The starting design is a nanobody that sits against a DUF2218 domain-containing protein from Actinoalloteichus, touching it with all three CDR loops.

Target sequence: MTELISDHGGHESRAFVPTHRAARYAKQLTNHFGHRVDAEWHEPVGTVRFGEGGVAVLTAEEGGLRMVATAPGSEGLATVERVVGDHLLKFATQDELRVEWVRTP

Starting nanobody: QVQLVESGGGLVQPGGRLRLSCAASGFIFLFTDFQWYRQSPGTERELVAAISFPRNKTDYGDSVKGRFTISRDNAKTTVYLEMNSLKPEDTATYYCSADDFWGDYWGRGTQVTVSS

Predicted structure:
Amino acid sequence: MTELISDHGGHESRAFVPTHRAARYAKQLTNHFGHRVDAEWHEPVGTVRFGEGGVAVLTAEEGGLRMVATAPGSEGLATVERVVGDHLLKFATQDELRVEWVRTP
Amino acid sequence: QVQLVESGGGLVQPGGRLRLSCAASGFIFLFTDFQWYRQSPGTERELVAAISFPRNKTDYGDSVKGRFTISRDNAKTTVYLEMNSLKPEDTATYYCSADDFWGDYWGRGTQVTVSS
């Protein structure tokens, strides 16, 4: 586990958000961020690159939205978590989603 | 509390140089876009230069291209505007602005006066 985190950008956090609208939200988030940063949607996966700050990978799975954030440092990771989480909640006004990030050791 | 504080303005002769600084506090600096705007009395505020997260892509207004350079120093959380070959028409109040993922923010401005 620790070696994989080091090999994949140092710091990692994961969230799984139960929803029947996972694909809709993943695509919406990816396209939204693509106006500002390098983002690619290849269904069912969106990849959002915040340059030196980190990366978010958004995967529409059966039953929910999987979000994986990685960053070279813990402050960058916290920022990616906040940016992605806040915008998901902003888009999901009809759903009462909860985003719980779990840092991977 | 986020804050933008400009400095480095002043009086300079035509052909001269100035360096403006914008100290940014309370921002997640790496995740923030920064711009310089300017405004003369009776005119609309105009974009002078921008530096965009994450790749530091720069943009310039046509009237300053080739003469002005925007840059950022992450360690000092400061944005700069290097102004060369200054002209009387560059006289204005210069404002630092920032966009992060949550909002837009403005400094109070610093005066630049270019006169013979």

Numbering runs sequentially along each chain, not by an antibody scheme. The nanobody's Phe31, Phe53 and Phe101 gather around target Phe50, while its Asp33, Asp99 and Asp100 engage target Arg36. All structures and binding outcomes here are computed, not measured.

## Mutant 1

Q: The binder's Leu30 rests against target Glu52. On a budget that covers only improvements, does arginine in place of Leu30 qualify?

A: It doesn't; predicted binding drops sharply, and no reliable pose emerges. The contacts don't explain why, since arginine might be expected to suit a neighbouring glutamate.

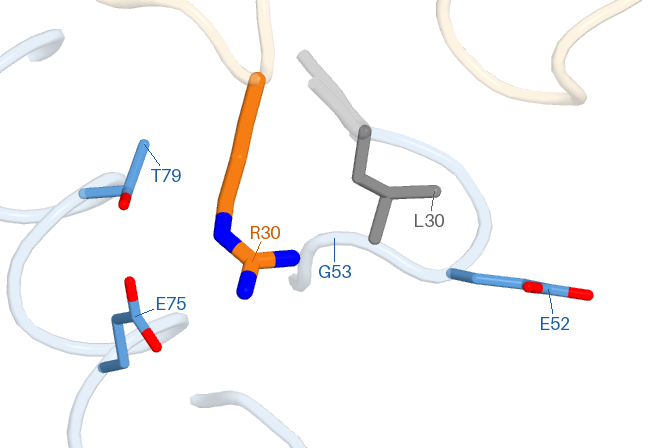
Arginine (orange) in place of Leu30 (gray), with target Glu52, Gly53, Glu75 and Thr79 in blue. Here and below, any dashes link polar atoms that lie close in one sampled model; the text goes by what most predictions agree on, which may be fewer bonds.

## Mutant 2

Q: This mutant has tyrosine in place of both Phe31 and Asp100, and valine in place of Phe101. Both phenylalanines touch target Phe50, and Asp100's backbone bonds to target Arg36. Is it predicted to bind more strongly?

A: No, it appears to bind more weakly, in a shifted pose. Tyr31 still reaches target Phe50, Tyr100 hydrogen-bonds to target Asp86, and Val101 meets target Asp86, His87 and Lys90. Binder positions 53 and 101 both leave target Phe50, which may account for the decline.

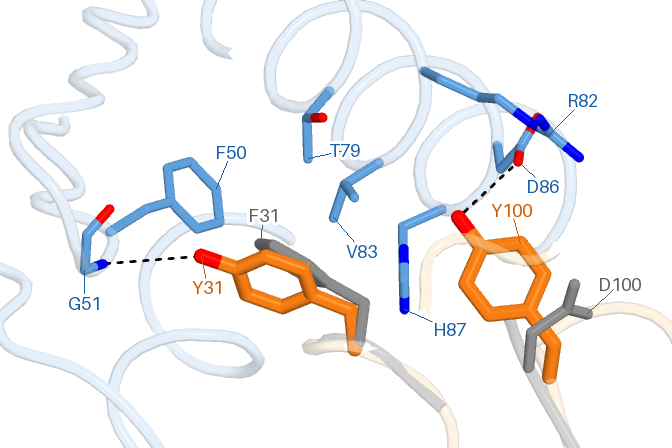
Tyrosines in place of Phe31 and Asp100 near target Phe50 and Asp86, with the old binder overlaid on the new pose.

## Mutant 3

Q: The binder's Asn56 makes no lasting target contact. Is glycine in place of Asn56 expected to strengthen, weaken or preserve binding?

A: It preserves binding, by this estimate. Glycine makes no lasting contact either, so this side chain probably matters little. Asn56 stays.

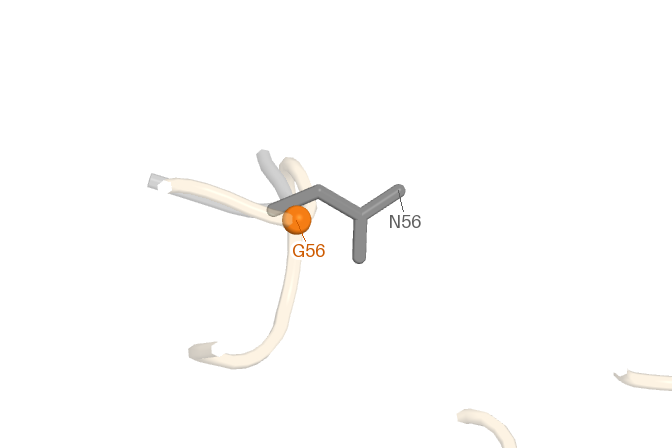
Glycine in place of Asn56, with no target residue near enough to draw.

## Mutant 4

Q: Asp100 hydrogen-bonds through its backbone to target Arg36. If only improvements are affordable, does lysine in place of Asp100 qualify?

A: It doesn't; computed binding falls steeply, with no dependable pose. A positive charge beside the target's arginine is plausibly repelled.

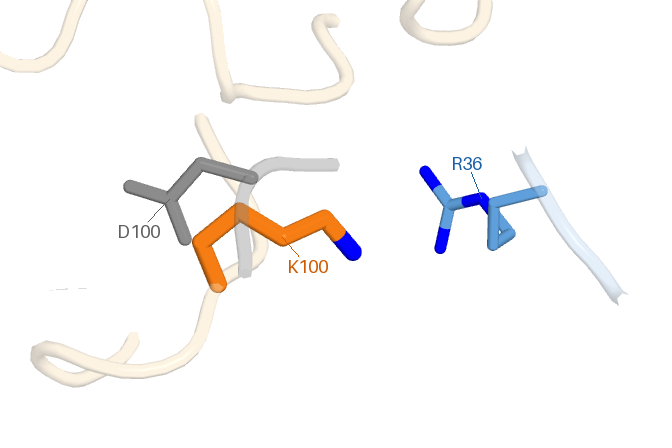
Lysine in place of Asp100, beside target Arg36.

## Mutant 5

Q: Leu30 touches target Glu52, Phe31 lies against target Phe50, Gly53, Thr79 and Val80, and Asp100 bonds to target Arg36. Is stronger binding predicted with isoleucine in place of both Leu30 and Phe31, and alanine in place of Asp100?

A: No, it appears far weaker, and the binder has no settled placement. Losing an aromatic ring or a negative charge could each hurt, but the effects cannot be separated.

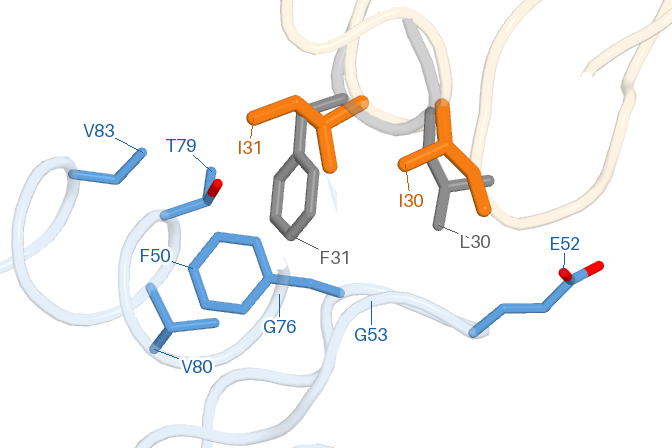
Isoleucines in place of Leu30 and Phe31, overlaid on the earlier pose near target Phe50, Glu52 and Thr79.

## Mutant 6

Q: Does tyrosine in place of Asp100, a backbone partner of target Arg36, strengthen, weaken or preserve predicted binding on its own?

A: It weakens it greatly, by this estimate, leaving no convincing pose. Tyrosine is neutral, so repulsion cannot explain every loss here; aspartate's charge or small size probably helps. The shifted pose of mutant 2 apparently depends on its other substitutions.

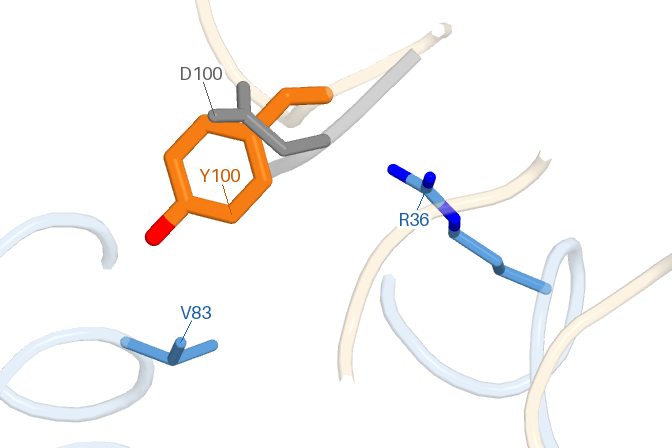
Tyrosine in place of Asp100, overlaid on the earlier pose near target Arg36 and Val83.

## Mutant 7

Q: Phe31 touches target Phe50, Arg55 grazes target Asp38, and Trp102 lies on target Arg82 and Val83 while hydrogen-bonding to target Asp86. Does a mutant with asparagine in place of Phe31, histidine in place of Arg55 and isoleucine in place of Trp102 qualify as an improvement?

A: It doesn't; predicted binding goes far down, and the pose is uncertain. Removing two large aromatic side chains likely strips away much of the nonpolar contact.

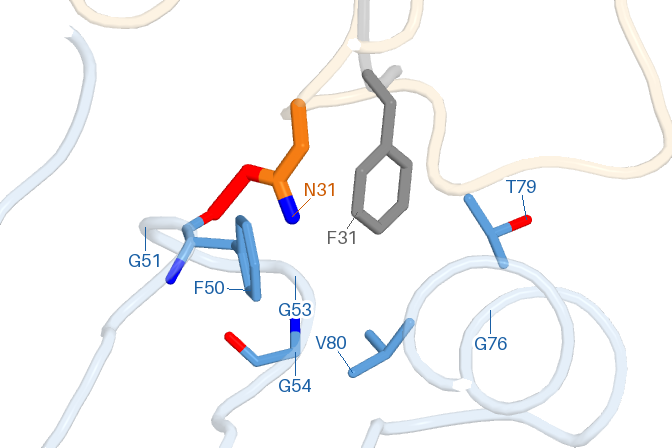
Asparagine in place of Phe31, near target Phe50, Gly53, Thr79 and Val80.

## Mutant 8

Q: Leu30 touches target Glu52, Asp33 forms a salt bridge with target Arg36, and Phe101 nestles among target Phe33, Arg36, Phe50, Val83 and His87. Is stronger binding predicted with aspartate in place of Leu30, isoleucine in place of Asp33 and arginine in place of Phe101?

A: No, it appears much weaker, with no trustworthy pose. Removing the salt bridge and putting a charge in a largely nonpolar pocket are both plausible causes.

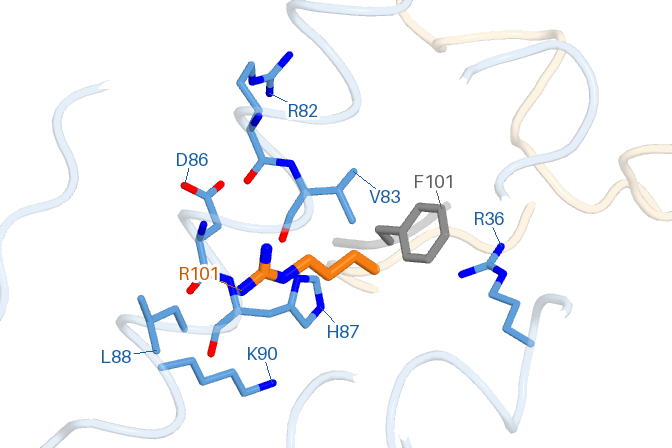
Arginine in place of Phe101, overlaid on the earlier pose near target Arg36, Val83 and His87.

## Mutant 9

Q: Ile28 leans on target Thr79. Is histidine in place of Ile28 expected to strengthen, weaken or preserve binding?

A: It strengthens binding, by this estimate. His28 keeps that contact, adds target Glu75 and Gly76, and hydrogen-bonds to the latter's backbone. A polar side chain seems to suit this stretch of helix, making a bond that isoleucine cannot. This becomes the best design so far.

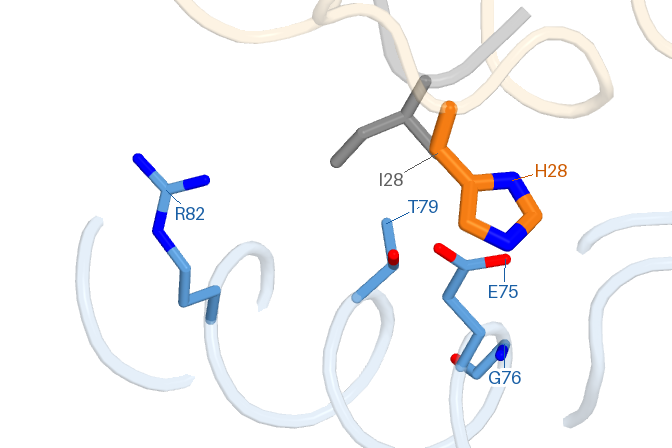
Histidine in place of Ile28, near target Glu75, Gly76 and Thr79.

## Mutant 10

Q: Phe31 and Phe53 touch target Phe50, and Phe53 and Pro54 touch target Val37. Does asparagine in place of Phe31, with tryptophan in place of both Phe53 and Pro54, merit a budget reserved for improvements?

A: It doesn't; modelled binding falls far below the best design so far, without a clear pose. Asparagine probably underfills the phenylalanine's space, while adjacent tryptophans may crowd CDR2.

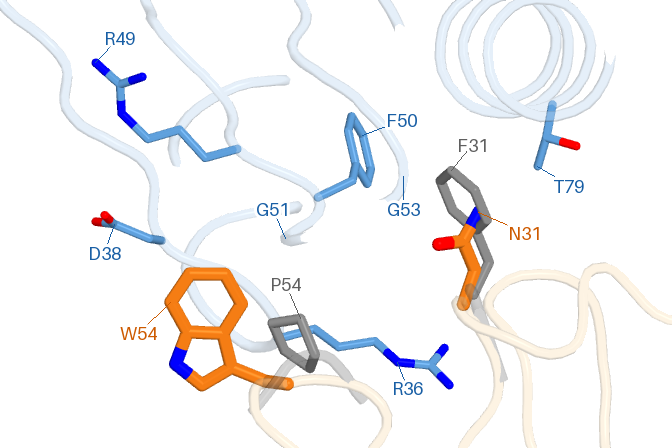
Tryptophan in place of Pro54 and asparagine in place of Phe31, overlaid on the earlier pose near target Arg36, Phe50 and Thr79.

## Mutant 11

Q: Phe31 fits among target Phe50, Gly53, Gly76, Thr79 and Val80. Is the mutant with proline in place of Phe31 predicted to bind more strongly?

A: No, it appears to bind far more weakly and cannot be placed reliably. Proline likely fails to fill the hollow beside the target's glycines, and may also distort CDR1.

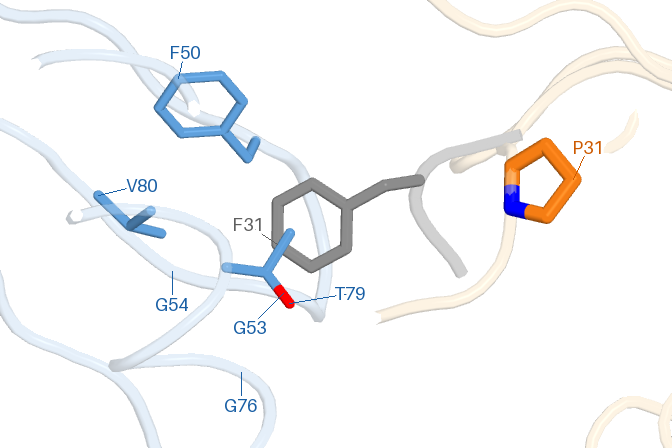
Proline in place of Phe31, overlaid on the earlier pose near target Phe50, Gly76 and Val80.

## Mutant 12

Q: Pro54 rests on target Val37. Does valine in place of Pro54 strengthen, weaken or preserve predicted binding?

A: It strengthens it, by this estimate. Val54 touches the same residue and His28 loses target Thr79, so the contacts don't explain the gain. Perhaps CDR2 settles better without proline's constraint. Val54 joins His28 in the best design so far.

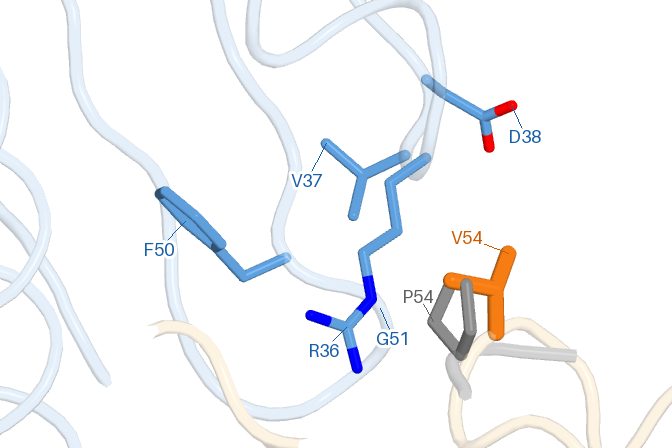
Valine in place of Pro54, near target Arg36, Val37 and Asp38.

## Mutant 13

Q: Asp99's backbone bonds to target Arg36, Phe101 meets target Phe33 and Phe50, and Trp102 covers target Arg82 and Val83. Do methionine in place of Asp99, leucine in place of Phe101 and valine in place of Trp102 together qualify as an improvement?

A: They don't; predicted binding drops heavily, with no credible pose. The replacements are all nonpolar, suggesting that CDR3 needs more than hydrophobicity: perhaps aromatic bulk, hydrogen bonding or negative charge.

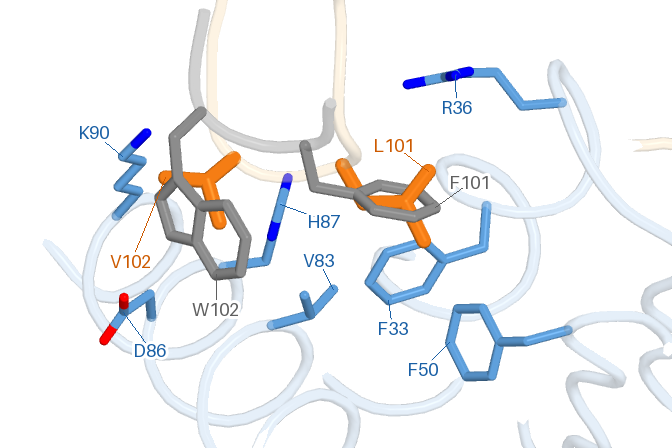
Leucine in place of Phe101 and valine in place of Trp102, near target Phe33, Val83 and Asp86.

## Mutant 14

Q: His28 bonds to target Gly76, Ser52 has no stable target contact, and Asp99's backbone bonds to target Arg36. Is stronger binding predicted with threonine in place of His28, arginine in place of Ser52 and glutamate in place of Asp99?

A: Yes, it appears stronger. Thr28 touches target Glu75 and hydrogen-bonds to target Thr79. Arg52 hydrogen-bonds to the backbone of target Arg36, while Glu99 keeps its own bond and also lies against that arginine. Longer reach at 52 and 99 may help, though no substitution can be credited alone. All three enter the best design so far.

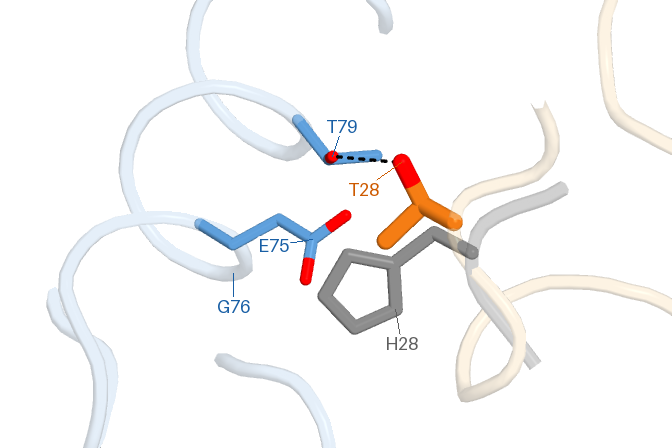
Threonine in place of His28, near target Glu75, Gly76 and Thr79.

## Mutant 15

Q: Asp100 still bonds through its backbone to target Arg36. With funds only for improvements, does glutamate in place of Asp100 qualify?

A: It doesn't; computed binding goes down. The backbone bond survives, but Thr28 loses target Glu75. Since the charge is unchanged, aspartate's shorter length probably matters too.

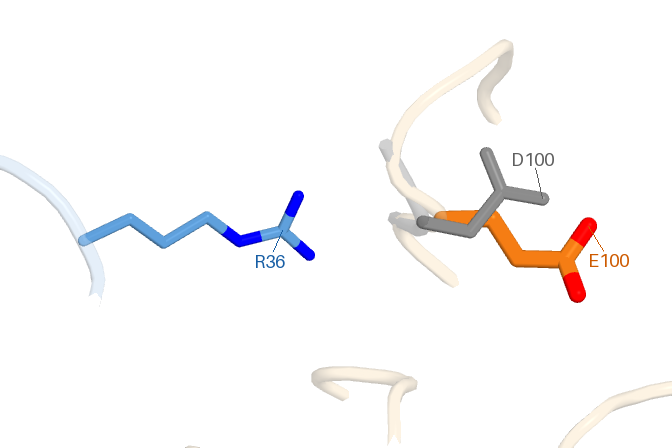
Glutamate in place of Asp100, beside target Arg36.

## Mutant 16

Q: Phe53 lies across target Val37 and Phe50. Is tryptophan in place of Phe53 predicted to give stronger binding?

A: No, it appears far weaker. Trp53 keeps both contacts and adds target Gly51, but Val54 loses target Val37, and Arg55 loses the salt bridge it has by now formed with target Asp38. The larger ring seems to push its neighbours off the surface.

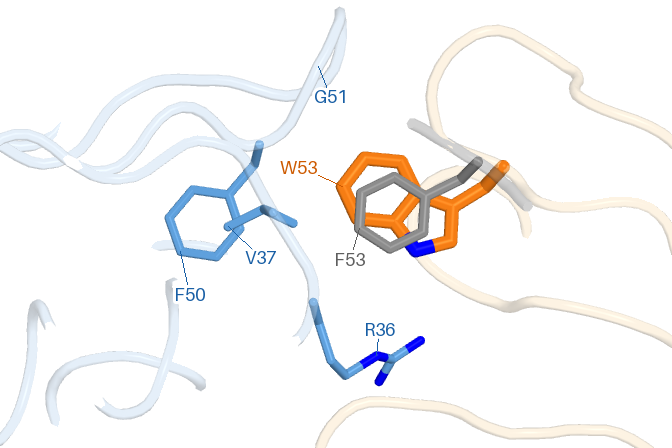
Tryptophan in place of Phe53, near target Val37, Phe50 and Gly51.

## Mutant 17

Q: Phe31 occupies the hollow between target Phe50, Thr79 and Val80. Is arginine in place of Phe31 expected to strengthen, weaken or preserve binding?

A: It weakens binding severely, by this estimate, and the pose is unresolved. This uncharged hollow probably offers nothing to offset burying arginine's charge.

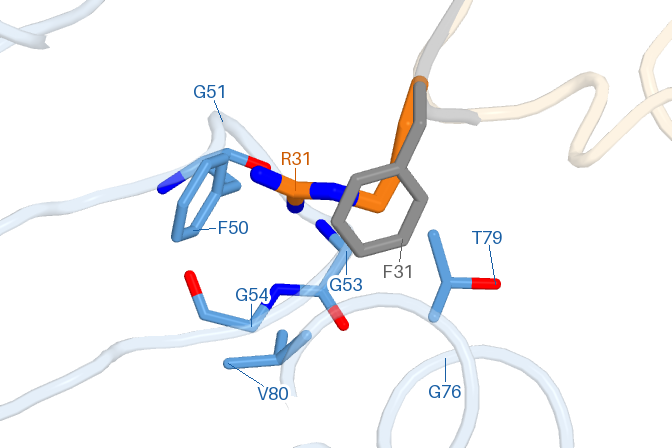
Arginine in place of Phe31, overlaid on the earlier pose near target Phe50, Thr79 and Val80.

## Mutant 18

Q: Phe31 fills that same hollow, while Arg52 and Glu99 hold target Arg36. Do glutamine in place of Phe31, methionine in place of Arg52 and aspartate in place of Glu99 qualify as an improvement?

A: They don't; predicted binding plunges, with no reliable placement. Losing Phe31 is a likely cause, given mutants 11 and 17, though methionine also lacks arginine's hydrogen-bonding groups and aspartate shortens position 99.

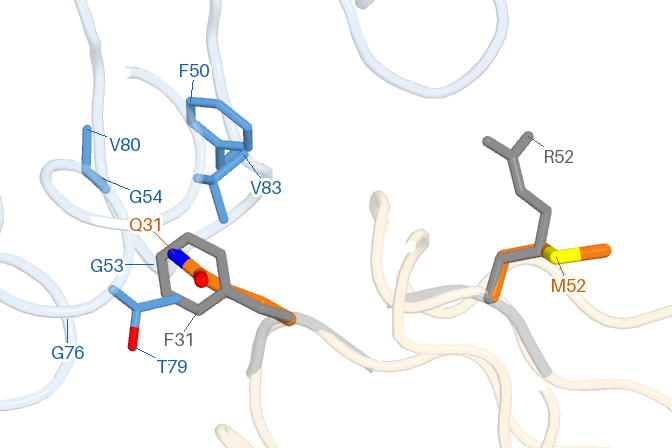
Glutamine in place of Phe31 and methionine in place of Arg52, overlaid on the earlier pose with target Phe50, Thr79 and Val80.

## Mutant 19

Q: Phe53 contacts target Val37 and Phe50. Is the mutant with leucine in place of Phe53 predicted to bind more strongly?

A: No, it appears comparable. Leu53 keeps both contacts, and Glu99 gains a salt bridge to target Arg36. A medium-sized nonpolar side chain seems sufficient here, even without a ring. Phe53 stays.

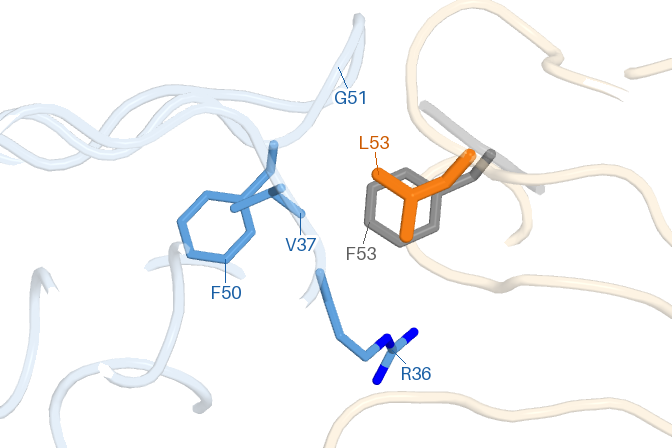
Leucine in place of Phe53, near target Val37 and Phe50.

## What the target wants

The best design overall is mutant 14, which carries Thr28, Arg52, Val54 and Glu99. It is predicted to bind far better than the start, with a confidently modelled interface.

Final nanobody: QVQLVESGGGLVQPGGRLRLSCAASGFTFLFTDFQWYRQSPGTERELVAAIRFVRNKTDYGDSVKGRFTISRDNAKTTVYLEMNSLKPEDTATYYCSAEDFWGDYWGRGTQVTVSS

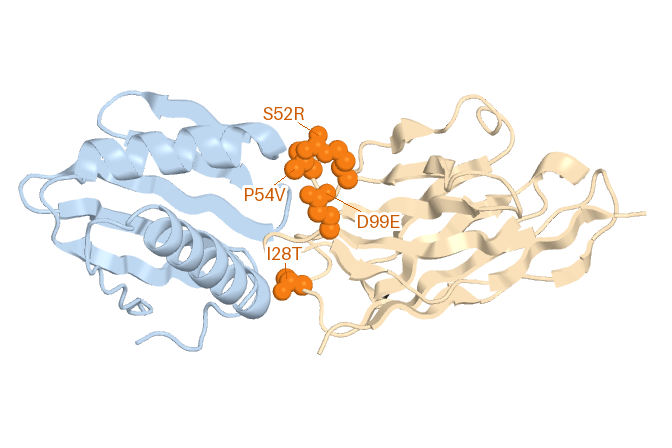
The final complex, with the target pale blue, the binder pale orange and side chains that differ from the start as orange spheres.

The predictions favor a nonpolar core around target Phe50. Binder position 31 does best as phenylalanine, and position 53 accepts phenylalanine or leucine. The binder's Phe101 and Trp102 cover the helix around target Val83 and seem worth keeping, although they are changed only in combinations.

They also favor surrounding target Arg36 with the binder's acidic Asp33, Glu99 and Asp100, while Arg52 reaches its backbone. Of these, only Asp100 is tested alone, and it outperforms lysine, tyrosine and even glutamate. At the edges, they favor a hydrogen-bonding side chain at binder position 28, valine at 54, and an Arg55 free to pair with target Asp38.

The predictions argue against arginine at binder position 30, proline or arginine at 31, tryptophan at 53, and combinations that remove the aromatic side chains of CDR3.